Engineer: The target is a cold shock domain-containing protein from the Terrabacteria group.

Target sequence: MARGKIKRIFAERGYGFIRLEDNSEVFFHRSSVKDTAFESLAEGQEVEVQVQSAARGPRASEVKPVQEQSRT

Starting binder: QSAEEIRNERIVSELAPYFLRAFRRKRRRRAAGMSFSDASEKFANDIEAILREQLGEEEASKLSPDAIVKIIDIFLERVAAQ

Predicted starting complex, target first:
């Protein structure tokens, strides 16, 4: 799992983009969101991300919120 | 397997030449320095425009935003497999 922040959400389209700690960007679809509703996510929110292979382009297979008390 | 999945795969097969041209445009934008997220947004817009032009406004309007994302996924998976 990688850590990142939500860069942009396209609520009507049901997807968004995440900026990872290495400054790369990944796409995510609402169906990959775990532990919370897609509609509760906000731009700038910290998330944990399972990144799929770069062969298809960078995308998340799993996105879930980071608990506030779980600071690194 | 599902009727929706069969429709989406058929759309990708029928419109692949148009989608490929849009994909090449995305790669050029990326090479020119556009961010992954910005280039991907423009690519999705290009795919939507192709769907409207080739299927007609009525049929294209029946595709949910989720279906459009799935159509894009099918296409990109096929490109990666080549």
């Amino acid at each position: 799992m990688a850590r990142g922040k939500i860069k942009r959400i396209f609520a009507e389209r049901g997807y968004g983009f995440i900026r990872l700690e290495d400054n790369s960007e990944v796409f995510f679809h609402r169906s990959s969101v775990k532990d919370t509703a897609f509609e509760s996510l906000a731009e700038g929110q910290e998330v944990e991300v399972q990144v799929q292979s770069a062969a298809r382009g960078p995308r998340a297979s799993e996105v879930k919120p980071v608990q506030e008390q779980s600071r690194t | 397997q599902s009727a929706e999945e069969i429709r989406n795969e058929r759309i990708v097969s029928e419109l692949a030449p148009y989608f490929l041209r849009a994909f090449r445009r995305k790669r050029r934008r990326r090479a020119a320095g556009m961010s992954f997220s910005d280039a991907s947004e423009k690519f999705a817009n290009d795919i939507e425009a192709i769907l409207r032009e080739q299927l007609g406004e009525e049929e294209a309007s029946k595709l949910s935003p989720d279906a459009i994302v799935k159509i894009i996924d099918i296409f990109l998976e096929r490109v990666a497999a080549q």

Analyst: All structures and binding outcomes here are predictions from modeled complexes, not measurements.

Engineer: How would binding shift if the binder took on D38S?

Analyst: It is predicted to weaken. D38, on the binder's second helix, forms a salt bridge with the target's R8. Serine cannot supply that charge, which may explain why the variant finds no reliable placement. The starting binder remains the working design.

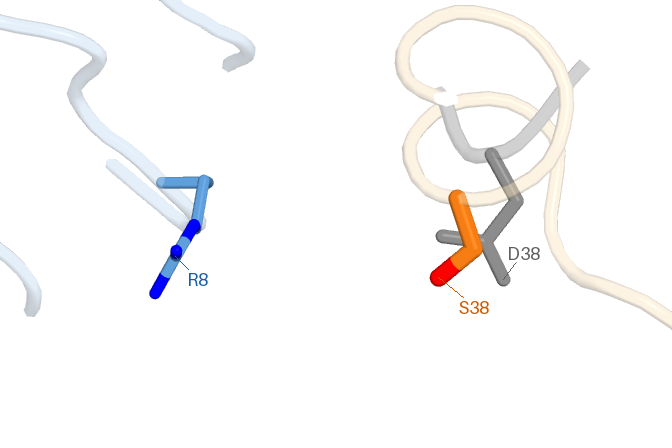
D38S is shown by the target's R8, with the old side chain gray, the new one orange and target residues blue. Only one of the repeated predictions is pictured each time, with dashes for its possible hydrogen bonds; a bond that most other predictions lack is treated as absent in the text.

Engineer: How would you classify A44Y+E48K+P65H+E77L?

Analyst: As strongly affinity-enhancing in the model, so it becomes the working design. On helix 2, A44 only grazes the target's R13 and Y15, while tyrosine packs against both. K48 gives up a salt bridge to R13. On helix 4, H65 keeps proline's contacts with the target's E12 and R13, and L77 trades a salt bridge with R56 for packing. Better surface coverage may outweigh the lost charge pairs, but no single mutation can be credited.

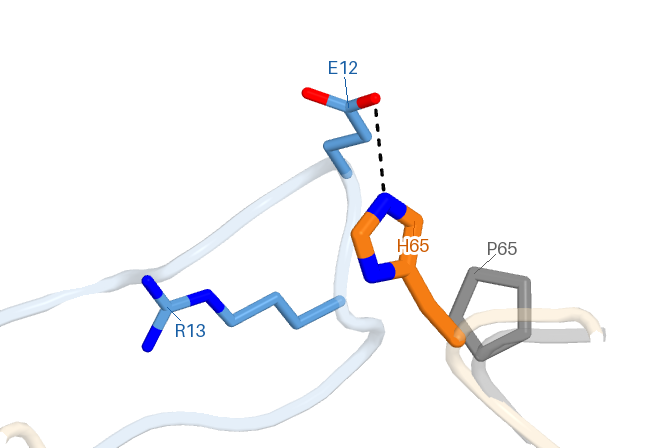
P65H is shown beside the target's E12 and R13.

Engineer: Does F36M+Y44E+D73A+L77F make the binder less effective?

Analyst: Yes, far less by prediction, with no dependable bound arrangement. The variant removes the F36 ring from the target's F17, E25, V26, F27 and P58, and the Y44 ring from R13 and Y15. It also removes the acid pairing with the target's R56 and R59, and enlarges the leucine resting on R56. Any of these could contribute.

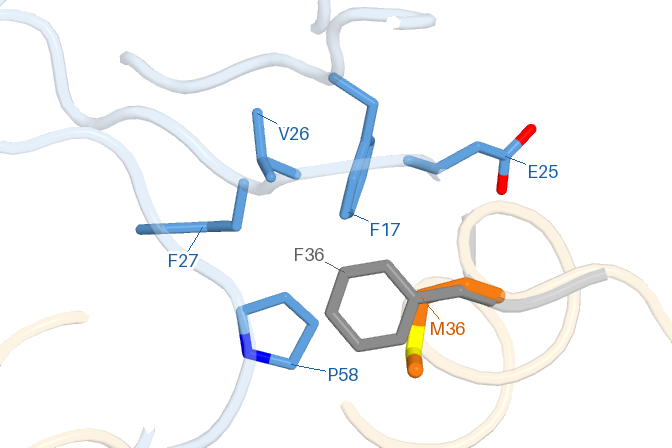
F36M, laid onto the earlier design's pose, is shown among the target's F17, E25, V26, F27 and P58.

Engineer: Is F23Y+F36Y a stronger or weaker binder than the working design?

Analyst: Neither; its predicted binding is about equal, so it is not kept. Position 23, on helix 1, makes no lasting target contact with either ring. Y36 retains phenylalanine's packing and adds a hydrogen bond to the backbone of the target's P58. Meanwhile, the binder's Y44 loses contact with the target's Y15, and D66 its hydrogen bond to H29, possibly offsetting that addition.

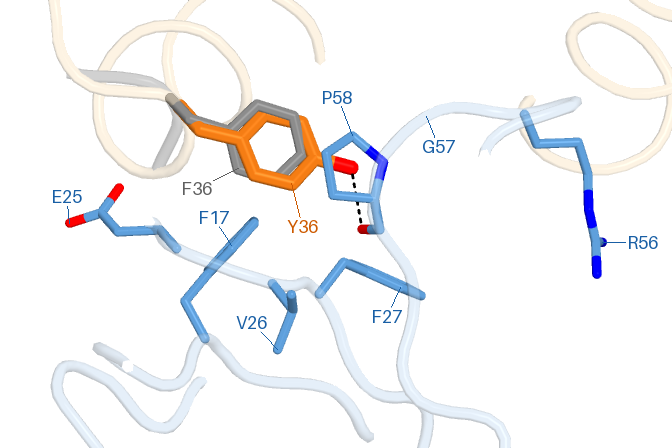
F36Y is shown with the target's F17, E25, V26, F27, R56, G57 and P58.

Engineer: Is V69E harmful or helpful to the complex?

Analyst: Very harmful, according to the prediction. V69, on helix 4, packs against the target's Y15, and so does glutamate, so the contacts alone don't explain the drop. One possibility is that a carboxylate pays heavily for shedding water beside an aromatic ring, where valine sits comfortably.

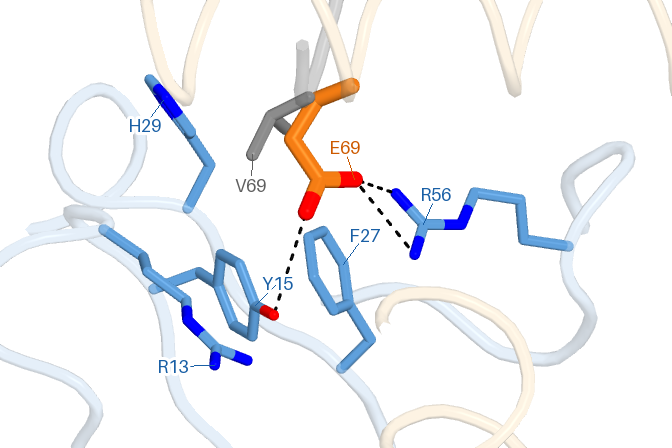
V69E is shown near the target's R13, Y15, F27, H29 and R56.

Engineer: What would E41D+D73Y do to binding?

Analyst: It would likely weaken it greatly, and the model cannot place this variant with confidence. E41 forms a salt bridge with the target's R8 and packs on F10; aspartate keeps the charge but shortens the reach. Tyrosine at 73 removes the charge that pairs with the target's R56 and R59. Both changes plausibly disrupt acid–arginine pairing, though their shares are unknown.

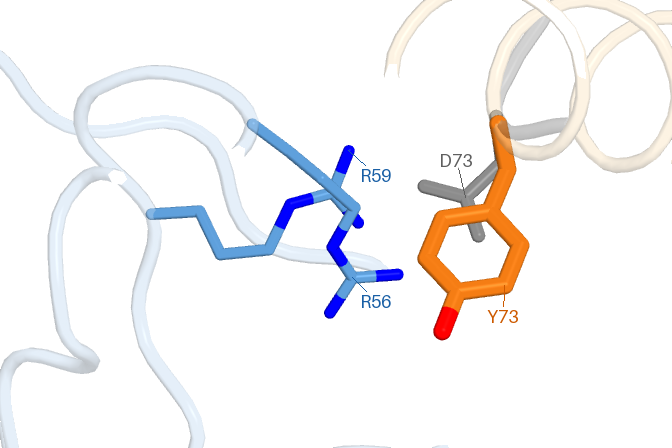
D73Y, overlaid on the earlier design's pose, is shown with the target's R56 and R59.

Engineer: Is D66T affinity-enhancing, affinity-reducing or neutral?

Analyst: Neutral in the model, so the working design stands. D66, on helix 4, hydrogen-bonds to the target's H29, whereas threonine has no persistent partner. The binder's Y44 also slips off the target's Y15. The H29 bond appears to be worth little, perhaps because water can replace it.

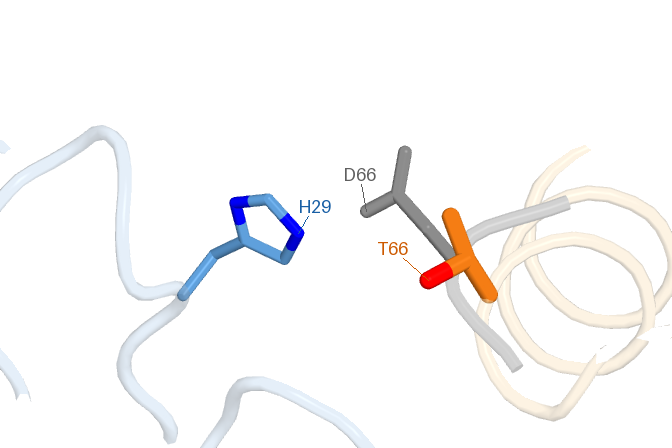
D66T is shown next to the target's H29.

Engineer: Would L76D leave the binder less effective?

Analyst: Yes, it is expected to be much less effective. L76, on helix 4, only brushes the target's R56. Aspartate packs against that arginine but forms no salt bridge. The contacts don't account for the loss; aspartate may destabilize the helix or crowd the binder's nearby D73 with like charge.

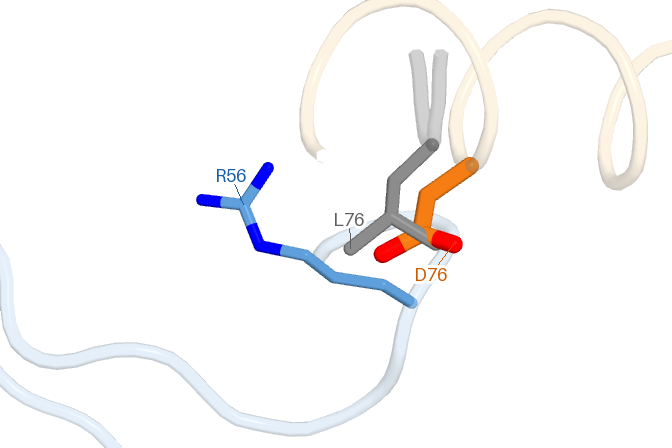
L76D is shown beside the target's R56.

Engineer: Which describes S40Y+D46E, a stronger binder or a weaker one?

Analyst: A stronger one by prediction, and it becomes the working design. S40, on helix 2, touches only the target's F17, while tyrosine spans Y15, F17 and F27. The binder's E41 also gains packing and a hydrogen bond with Y15, although S35 loses a hydrogen bond to the target's K7. Position 46 makes no sustained contact before or after. Filling the aromatic patch is the likelier cause, but the mutations are not separated.

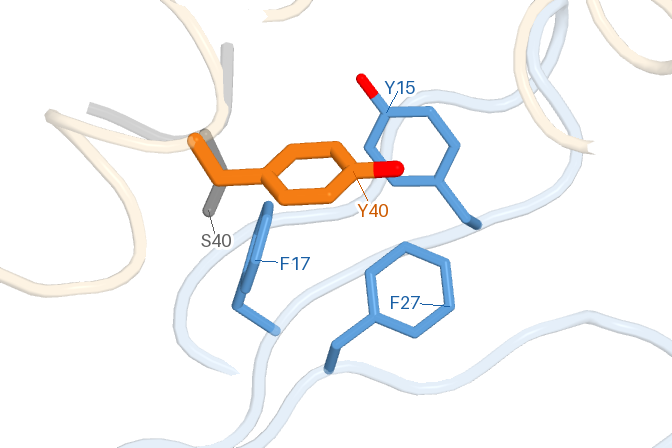
S40Y is shown against the target's Y15, F17 and F27.

Engineer: Does E41H help or harm the complex?

Analyst: It harms predicted binding. E41 now forms a salt bridge with the target's R13, hydrogen-bonds to Y15 and packs on F10, Y15 and F17. Histidine keeps only the F10 packing and a hydrogen bond to R13. This suggests that glutamate's charge and flexible reach both suit the site.

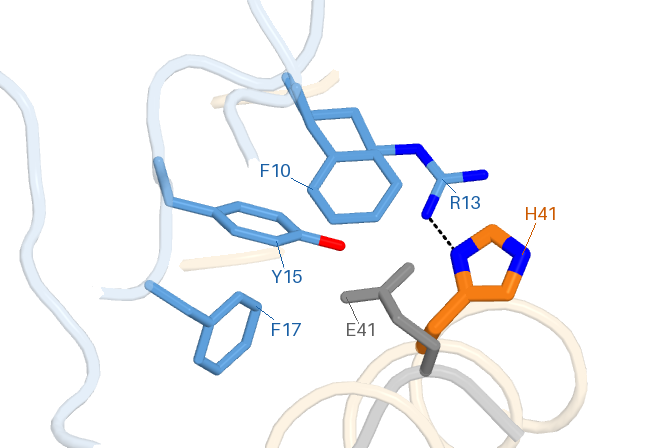
E41H is shown with the target's F10, R13, Y15 and F17.

Engineer: How would binding change with S37P+N45V?

Analyst: It would probably fall sharply. S37 hydrogen-bonds to the target's K7 and E25, and also bonds to E25 through its backbone. Proline has neither a hydroxyl nor a backbone NH and keeps only packing on F17 and E25; the binder's neighboring F36 loses its backbone bond to E25 too. V45 cannot replace asparagine's hydrogen bond to the target's R13. Disrupted polar anchoring is a plausible cause, with neither mutation isolated.

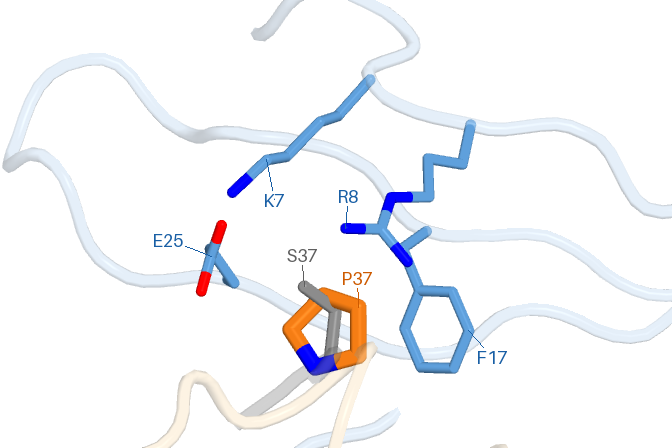
S37P is shown near the target's K7, R8, F17 and E25.

Engineer: How would you classify Y40S+Y44Q+H65A+L77E?

Analyst: As strongly affinity-reducing in the prediction. Each of the first three mutations gives up packing: S40 loses the target's Y15 and F27, Q44 loses R13, and A65 loses E12. E77 touches the target's A55 instead of R56, without recovering its original salt bridge. The binder's K48 also ends up close to the like-charged R13. The result fits a need for broad ring contacts, without showing which matters most.

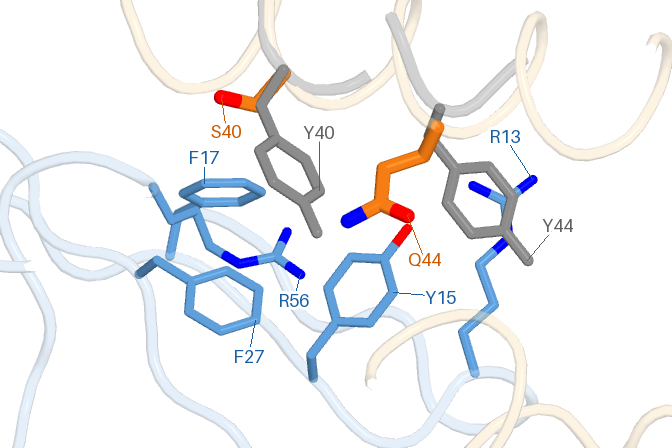
Y44Q and Y40S are shown with the target's R13, Y15, F17, F27 and R56.

Engineer: Does F36Y on its own make the binder less effective?

Analyst: No, it is predicted to be more effective, and it joins the working design. Tyrosine keeps the packing on the target's F17, E25, V26, F27 and P58 and the backbone bond to E25. Its hydroxyl adds a hydrogen bond to the P58 backbone, the probable source of the gain. The earlier neutral variant also carried F23Y and lacked S40Y+D46E, so either difference could have masked the benefit.

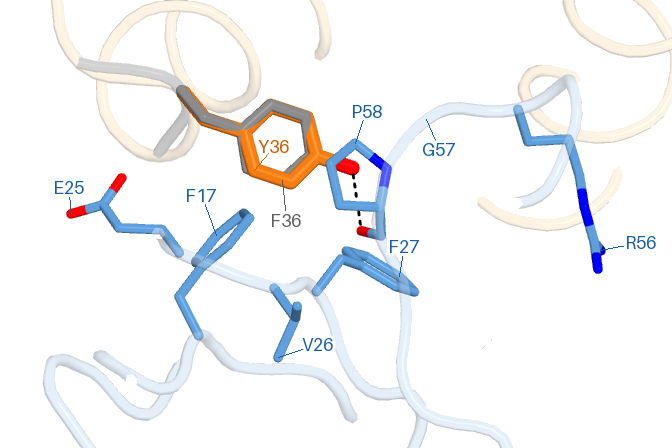
F36Y is shown amid the target's F17, E25, V26, F27, R56, G57 and P58.

Engineer: Would D66A bind more strongly or more weakly?

Analyst: Neither; modeled binding is about the same, and D66 stays. Alanine drops the hydrogen bond to the target's H29, just as threonine does. Two different replacements now suggest that this bond is dispensable.

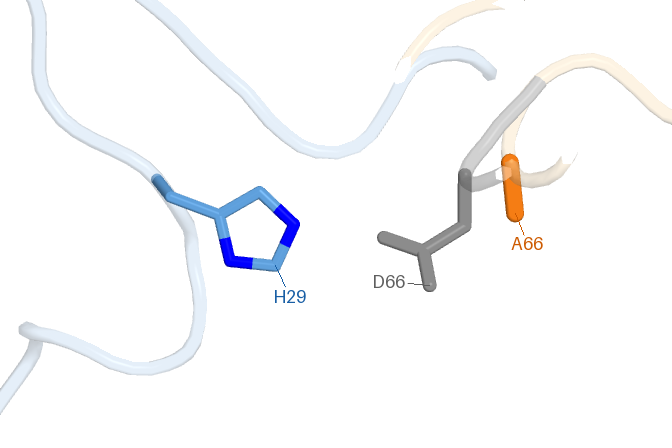
D66A is shown beside the target's H29.

Engineer: Is Y36I+E41Q helpful or harmful?

Analyst: It is predicted to be very harmful. Isoleucine keeps the contacts with the target's F17 and E25 but loses V26, F27 and P58, including the hydroxyl's hydrogen bond. Q41 still touches the target's F10 and hydrogen-bonds to Y15, but its link to R13 goes from a salt bridge to a neutral hydrogen bond. Both the lost ring and the lost charge may matter.

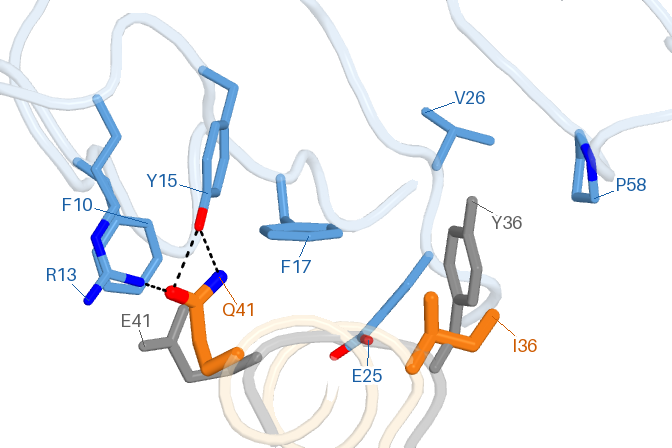
Y36I and E41Q are shown with the target's F10, R13, Y15, F17, E25, V26 and P58.

Engineer: How would binding shift with Y36F+E41G?

Analyst: It would likely weaken a great deal. F36 keeps the packing but surrenders the bond to the target's P58, undoing the earlier gain. G41 loses the F10 packing, Y15 hydrogen bond and R13 salt bridge, leaving just a backbone bond to R13. The binder's S37 also loses a hydrogen bond to the target's E25. The drop exceeds what F36Y gains alone, so glycine probably adds to the damage, perhaps also by loosening the helix.

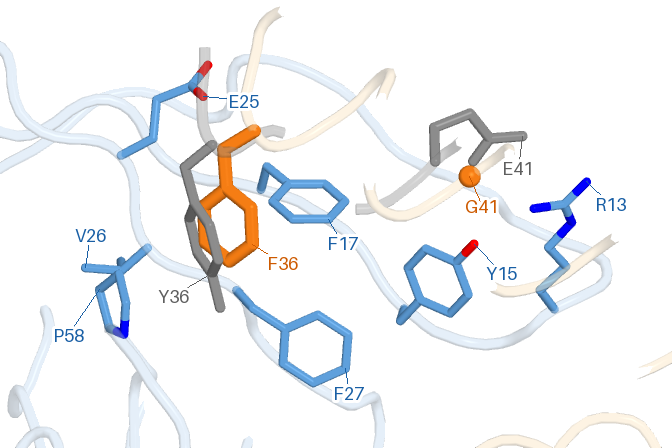
Y36F and E41G are shown with the target's R13, Y15, F17, E25, V26, F27 and P58.

Engineer: Which design comes out best overall?

Analyst: The one carrying F36Y+S40Y+A44Y+D46E+E48K+P65H+E77L. Its predicted binding is far better than the starting binder's, and its interface is modeled with confidence.

Final binder: QSAEEIRNERIVSELAPYFLRAFRRKRRRRAAGMSYSDAYEKFYNEIKAILREQLGEEEASKLSHDAIVKIIDIFLLRVAAQ

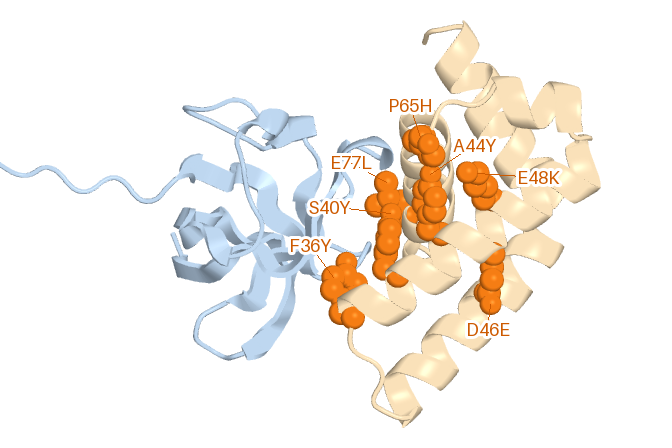
The whole final complex is shown with the target pale blue, the binder pale orange and side chains that differ from the start as orange spheres.

Engineer: What does this target want from a binder?

Analyst: The predictions favor aromatic rings along helix 2, covering the target's Y15, F17 and F27. Tyrosine at binder position 36 packs broadly and bonds to the target's P58 backbone. Tyrosines at 40 and 44 extend the coverage, though each is supported only in combination with other mutations.

Around those rings, they favor acids facing the target's arginines: D38 for R8, E41 for R13 and, on less direct evidence, D73 for R56 and R59. Binder position 37 appears to need a small hydrogen-bonding residue with a free backbone NH for the target's E25. On helix 4, nonpolar V69 and L76 are preferred to acids, H65 and L77 belong to a favorable combination, and position 66 is tolerant.

The changes to avoid are acids at 69 or 76, loss of charge at 38 or 41 and, judging from combined mutations, proline at 37 or a nonaromatic side chain at 36.